A nanobody against methylmalonyl-CoA epimerase

The target is methylmalonyl-CoA epimerase from a TACK group archaeon: MDLSHINQVYYIISQIFIALHLFYIMMSDYRIIGLEEVVIAVKDVSKAGKFFSEVLGINFNYSWILEHEGIKILSSKLDDTQFQLMEPISEESTVYKFIMKRGEGIHHIAFRVEGLENLINRLRDLGIRIIPDKPVKIRNPHGEGWLKYIFIHPKDAYGTLIEFIEYSDE

The starting binder is a 115-residue nanobody: QVQLVESGGGLVQAGGSLRLSCAASGFIFGRNSIAWYRQAPGKEREWVAAINLFDGSTKYADSVKGRFTISRDNAKNTVYLQMNSLKPEDTAVYYCYVAPPGEYWGQGTQVTVSA

Structure prediction before any mutation:
Amino acid sequence: MDLSHINQVYYIISQIFIALHLFYIMMSDYRIIGLEEVVIAVKDVSKAGKFFSEVLGINFNYSWILEHEGIKILSSKLDDTQFQLMEPISEESTVYKFIMKRGEGIHHIAFRVEGLENLINRLRDLGIRIIPDKPVKIRNPHGEGWLKYIFIHPKDAYGTLIEFIEYSDE
Amino acid sequence: QVQLVESGGGLVQAGGSLRLSCAASGFIFGRNSIAWYRQAPGKEREWVAAINLFDGSTKYADSVKGRFTISRDNAKNTVYLQMNSLKPEDTAVYYCYVAPPGEYWGQGTQVTVSA
Repeated sequence: MDLSHINQVYYIISQIFIALHLFYIMMSDYRIIGLEEVVIAVKDVSKAGKFFSEVLGINFNYSWILEHEGIKILSSKLDDTQFQLMEPISEESTVYKFIMKRGEGIHHIAFRVEGLENLINRLRDLGIRIIPDKPVKIRNPHGEGWLKYIFIHPKDAYGTLIEFIEYSDE
Repeated sequence: QVQLVESGGGLVQAGGSLRLSCAASGFIFGRNSIAWYRQAPGKEREWVAAINLFDGSTKYADSVKGRFTISRDNAKNTVYLQMNSLKPEDTAVYYCYVAPPGEYWGQGTQVTVSA
């Protein structure tokens, strides 16, 4: 078998693989279309912010101090992903309780999805706990329209609080 | 707990200006944007503008672009809606809105624009 035939076979196999991948995606009643949020709980946003900016090169474009809520926030948008550091300065904060129990680290991540209801059906079929039991539909806080969201219980997601968000016009 | 308090509404002649304030507290993560909505008598509540508290980006309804500016005070948990070139159709109760898990609305502030 010469090199020309081997290259043709390899090309055909790669095209079949691409077509099967595309067919699988089209047959899916849902898909993840992006990473919406990554939120990191930290003890000190100033120190963590310096690490991420000076060592890793992440430019934090925005900072908030919500003194009466007991939270300091440092935020960057990496492409379409909101990358956030949160420092609790109130012991009543769920972020404080998270750090006391789990230490500093990823508090949660959120995926942007299409076909959220079908994803939920799949999760239920697999016995994965969702929170709340049905998706919550609310007005889009970031703009016009609506969003639906749901969480996976961390015990069923390798210790990670995972959110799924679907935006819609109606 | 999440609390929203609007202020700055009132009566103004067409072409005038008002500045609304929204003092927000008690939310911590997730969908941390503050939006303004308005509701005219007999109509459904409509979105006006939003500001993302983490990156400061802003969005506006087409009906208010170029006339309204949403902003915030870095030292306070306060968001402002500067409303210029007001029209009678801007007459409504204006509400703050945030959506950490759940939905939270302020009590509203009345804006009345006379012809």

The site includes target strands carrying Y62, W64, K77 and Q82, further strands carrying R139, Y149 and E163, and a loop running from N140 to E144. The binder meets it with all three CDR loops and some framework. Numbering is sequential along each chain and follows no antibody scheme. All structures and outcomes here are computational predictions, plausible but not measured in any experiment. Each round makes substitutions in the parent, the best binder so far.

Round 1 makes G26L and I28L in CDR1. The backbone of G26 hydrogen-bonds to target E69, and I28 rests on target I71. Affinity is expected to stay about the same, so the parent stands. L26 only grazes the target, while L28 touches target L66 and I71. Binder R31 gains a salt bridge to target E37, but contacts with target Y149 disappear, so gains and losses may cancel.

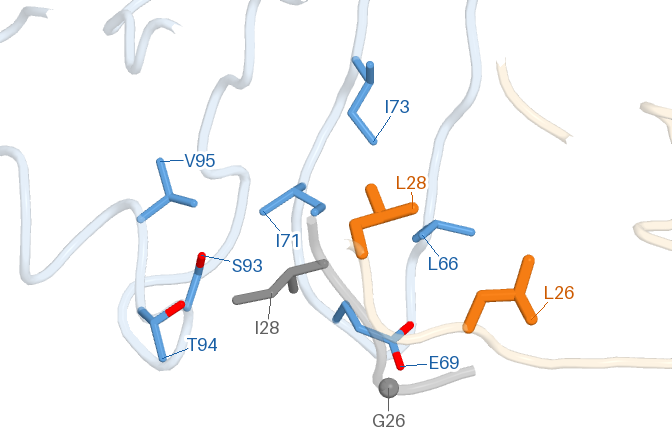
G26L and I28L near target L66, E69 and I71, with old side chains gray, new ones orange and target residues blue. In every panel, a dashed line is a polar contact in that particular model; the text follows the consensus of the predictions, so the two can differ.

Round 2 pairs I28V with Y97E. I28 lies against target I71, while Y97, in CDR3, packs on target R139 and P141 and hydrogen-bonds to the R139 backbone. The pair is expected to reduce affinity sharply and is dropped. No reliable pose emerges. Glutamate might seem a good partner for arginine, but it lacks tyrosine's reach and flat packing surface.

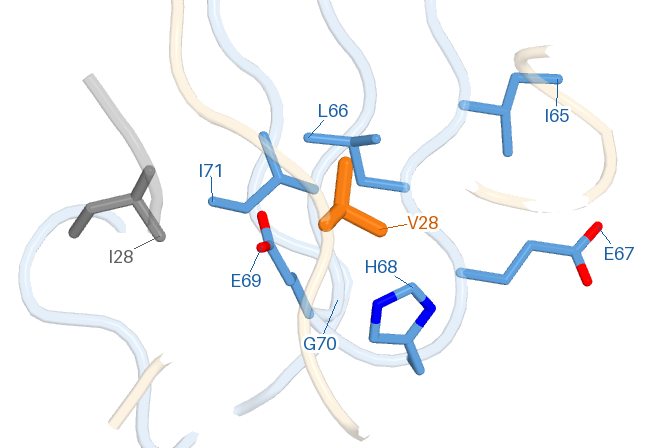
I28V, placed on the parent's pose, near target L66, E69 and I71.

Round 3 tries G56R and Y97H. G56, in CDR2, only brushes target Y62, and Y97 sits on target R139 and P141. A large reduction in affinity is expected, again without a dependable pose, and neither is kept. Even a smaller ring may not replace this tyrosine, although both Y97 variants carry a second change that could be responsible.

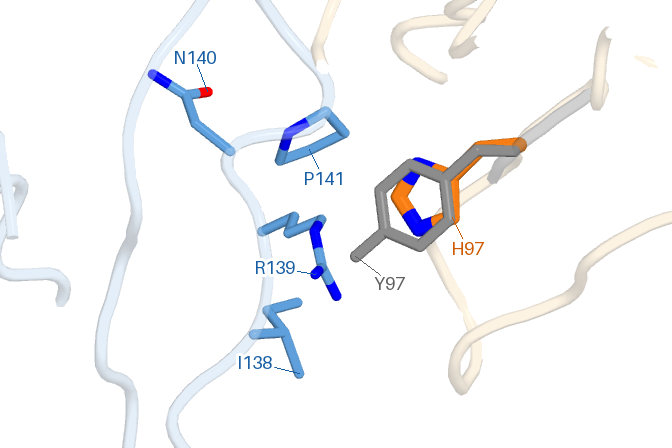
Y97H, placed on the parent's pose, beside target R139 and P141.

Round 4 combines S33G and F54L. S33, in CDR1, contacts target P141 and hydrogen-bonds to target H142. F54, in CDR2, packs against target I73, S75 and Q84. Together they are expected to enhance affinity, and this becomes the parent. L54 lies among target Y62, S75, K77 and Q82, while G33 makes little contact. Binder E103 gains a salt bridge to target R139, and CDR1 releases target E69 and I71. The smaller residues may let the binder settle differently against the loop and strands.

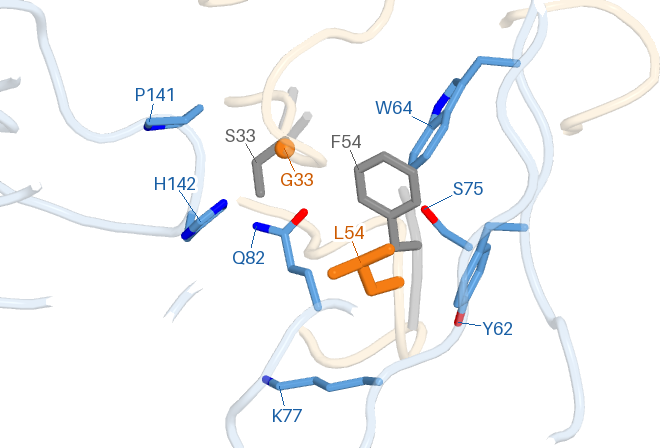
S33G and F54L, with the old binder placed on the new pose, near target Y62, K77, Q82, P141 and H142.

Round 5 makes L54G and D55N. L54 packs between target Y62 and K77, and D55 forms a salt bridge with that lysine. Affinity is expected to fall steeply, so both are discarded. G54 offers only a backbone hydrogen bond to target S75, and N55 touches target Y62 and K77 without a charge. Losing hydrophobic packing and an ion pair together is the likely cost.

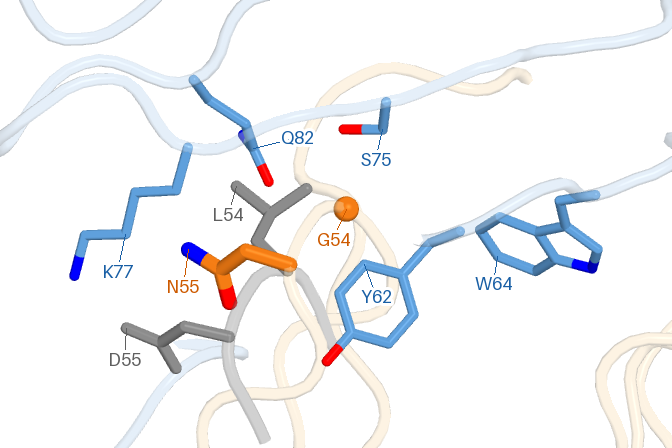
L54G and D55N near target Y62, S75 and K77.

Round 6 introduces N52D and D55E in CDR2. N52 hardly meets target Y62 and K77, while D55 pairs with K77. These changes are expected to reduce affinity, and the parent is retained. D52 makes little contact, but E55 keeps the salt bridge and adds a hydrogen bond to target Q82. Elsewhere, binder R31 loses its backbone bond to target H142, and binder E103 its bridge to target R139. Those losses may outweigh the local gain.

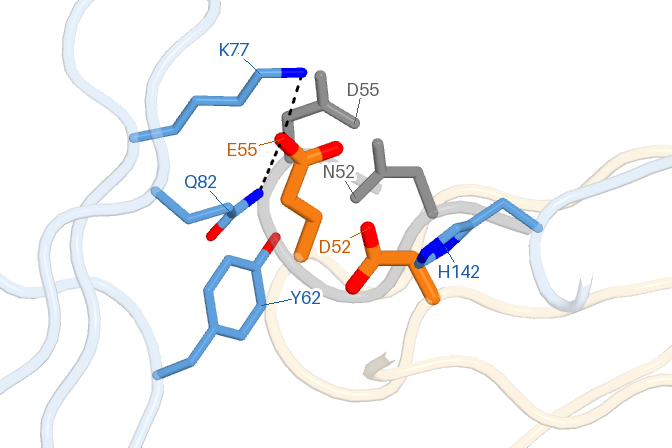
N52D and D55E near target Y62, K77, Q82 and H142.

Round 7 tests G33E and A50L. G33 skims target P141 and H142, and A50, in CDR2, packs on H142. The expected result is much lower affinity, and both are set aside. The model finds no convincing pose. Enlarging two small residues that face the same loop probably crowds it.

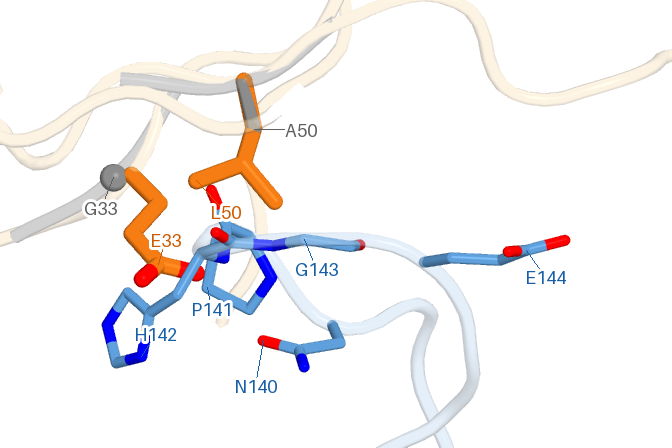
G33E and A50L, placed on the parent's pose, beside target P141 and H142.

Round 8 brings N32S and A99E. N32, in CDR1, touches target W64 and hydrogen-bonds to target Q82. A99, in CDR3, lies against target I138 and P141. This pair is expected to reduce affinity greatly and is not kept. With no trustworthy pose, the cause is uncertain: serine may fall short of target Q82, or glutamate may bury a charge against nonpolar groups.

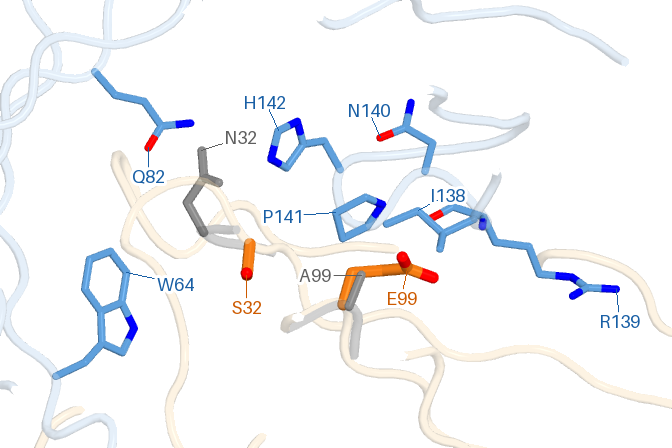
N32S and A99E, placed on the parent's pose, near target W64, Q82, I138 and P141.

Round 9 replaces neighboring CDR3 prolines through P100G and P101F. P100 has no lasting contact, and P101 just reaches target E69 and Y149. Enhanced affinity is expected, and both pass into the parent. F101 packs on target Y149 and F151, and its backbone hydrogen-bonds to Y149. G100 remains peripheral, while binder F29 gains contact with target M86. A more flexible loop plausibly lets the new ring reach an aromatic patch.

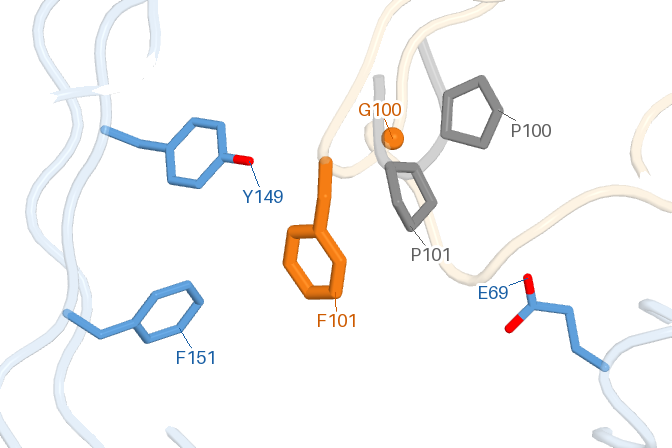
P100G and P101F near target Y149 and F151.

Round 10 makes A35P and D55Y. A35, in CDR1, lightly touches target P141. D55 bridges to target K77 and makes a backbone bond to target Y62. Affinity is expected to drop substantially, leaving the parent in place. P35 packs on target P141 and Y55 on target K77, but both polar links at position 55 vanish. Packing seems a poor exchange for them, and proline may also strain the binder's backbone.

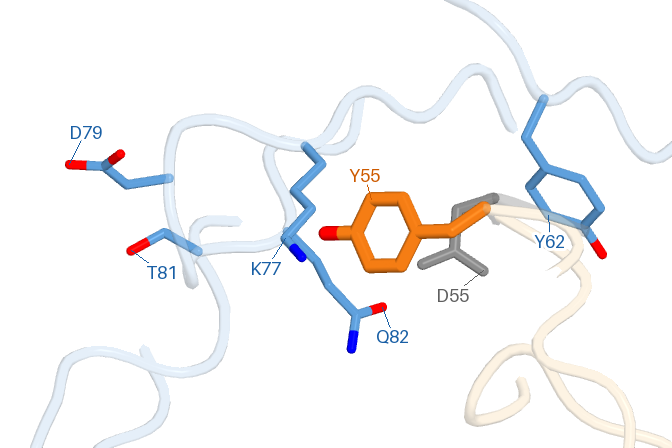
D55Y near target Y62, K77 and Q82.

Round 11 joins I34L with G100E. I34, in CDR1, barely meets target P141, and G100 grazes target I138 and Y149. The combination is expected to enhance affinity and becomes the parent. L34 forms a backbone-to-backbone hydrogen bond with target P141, and binder Y97 packs on that proline too. Binder L53 moves from target W64 to Y62. Leucine, unbranched at its beta carbon, may let the backbone approach the loop. E100 scarcely touches the target, so its contribution is unclear.

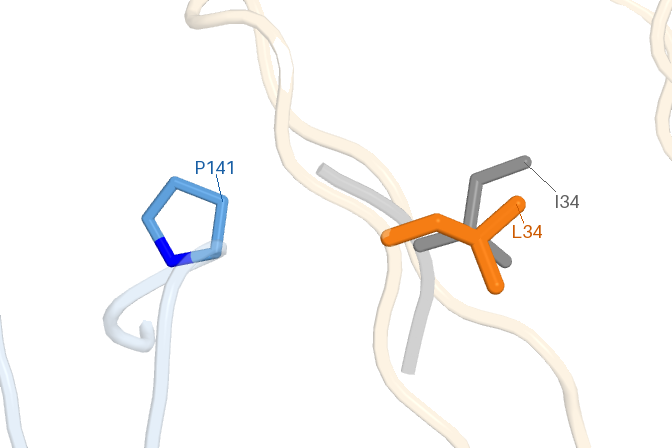
I34L beside target P141.

Round 12 tries G30F and N32G in CDR1. G30 lies loosely by target E37 and Q84, and N32 hydrogen-bonds to target Q82 and Q84. Reduced affinity is expected, so neither is adopted. F30 packs against target V39, M86, H107 and H108, but the pose shifts. The hydrogen bonds from binder position 32 disappear, as does the bond from binder L34 to target P141. The new packing apparently cannot repay them.

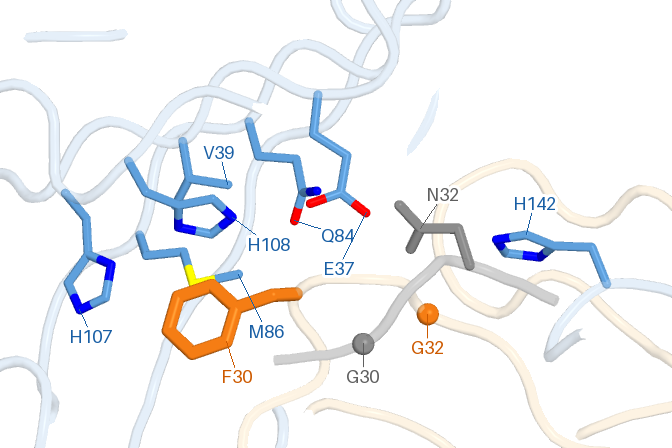
G30F and N32G near target V39, Q84, M86, H107 and H108.

Round 13 combines I28L and G33T. I28 now rests on target W64 and I89, and G33 sits lightly by target P141 and H142. The pair is expected to reduce affinity severely and is dropped. L28 only brushes target L66. T33 packs on the loop and hydrogen-bonds to target H142, yet binder R31, N32 and L34 lose hydrogen bonds to the target. Threonine may be displacing its neighbors.

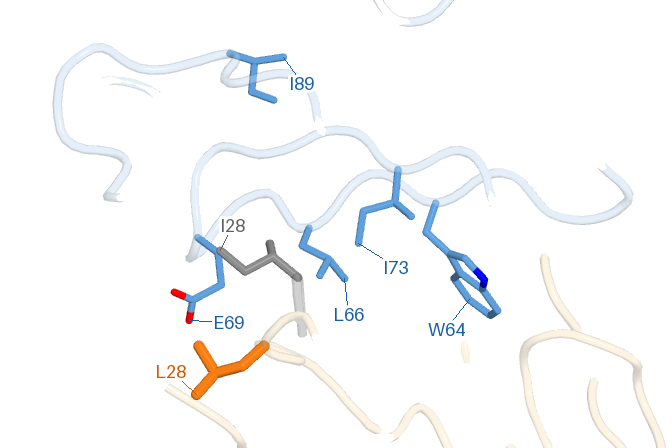
I28L near target W64, L66 and I89.

Round 14 pairs G30F with L53V. G30 has only glancing contact with target E37 and Q84, while L53, in CDR2, packs on target Y62. Much weaker affinity is expected, and the parent stays. Neither new side chain packs well. Binder L34 and Y97 lose their hold on target P141, and binder D55 its packing on target K77. Valine may be too short, or phenylalanine may unsettle CDR1.

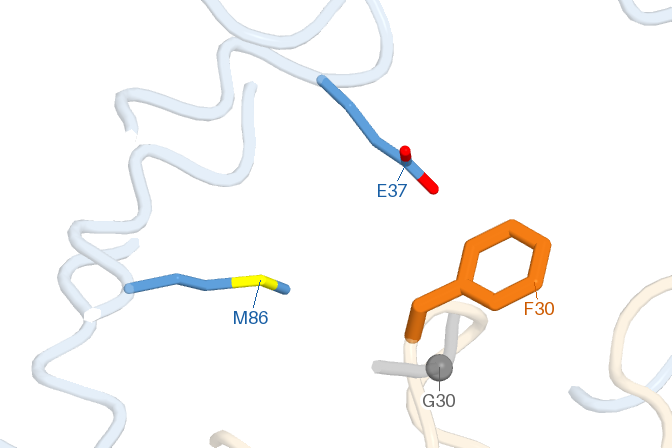
G30F near target E37 and M86.

Round 15 makes G33T and L34I. G33 skims target P141 and H142, and the L34 backbone bonds to P141. A large loss of affinity is expected, and both are discarded. T33 again bonds to target H142, but I34 has no steady contact, and binder R31 and N32 lose the same hydrogen bonds as in round 13. That repetition points to threonine, although round 11 suggests that restoring isoleucine also hurts.

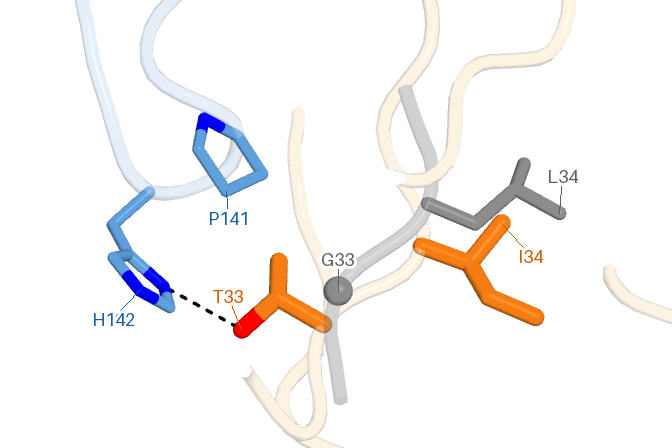
G33T and L34I beside target P141 and H142.

The best design overall comes from round 11 and carries S33G, I34L, F54L, P100E and P101F. Its modelled interface is confident, and its affinity is expected to be far higher than that of the starting binder.

Its sequence is: QVQLVESGGGLVQAGGSLRLSCAASGFIFGRNGLAWYRQAPGKEREWVAAINLLDGSTKYADSVKGRFTISRDNAKNTVYLQMNSLKPEDTAVYYCYVAEFGEYWGQGTQVTVSA

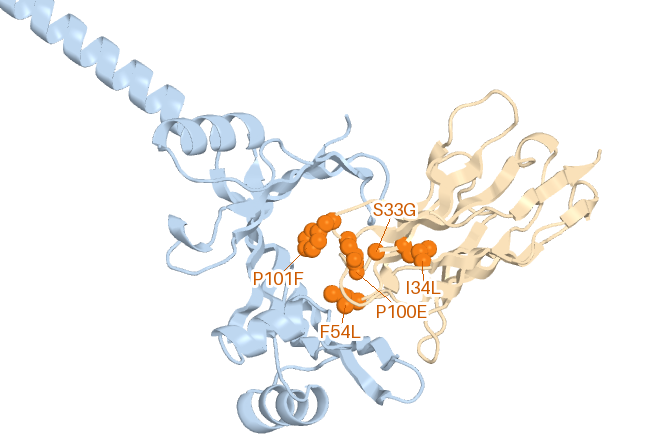
The final complex, with the target pale blue, the binder pale orange and side chains that differ from the start as orange spheres.

The predictions favor a binder that fits closely around target P141 and H142, with glycine at binder position 33, leucine at 34, alanine at 50 and 99, and backbone hydrogen bonds from positions 31 and 34. Target R139 is held by binder Y97 and E103, with framework Y37 and W105 alongside, and target E163 pairs with binder R31. On the strands, the model favors leucines at binder 53 and 54 against target Y62, aspartate at 55 for target K77, asparagine at 32 for target Q82 and Q84, and phenylalanine at 101 for target Y149 and F151.

Since substitutions came in pairs, these preferences are inferences. They argue against bulk at binder positions 30, 33 and 50, against replacing Y97 or D55, and against adding contacts at the expense of the hydrogen bonds to the target loop.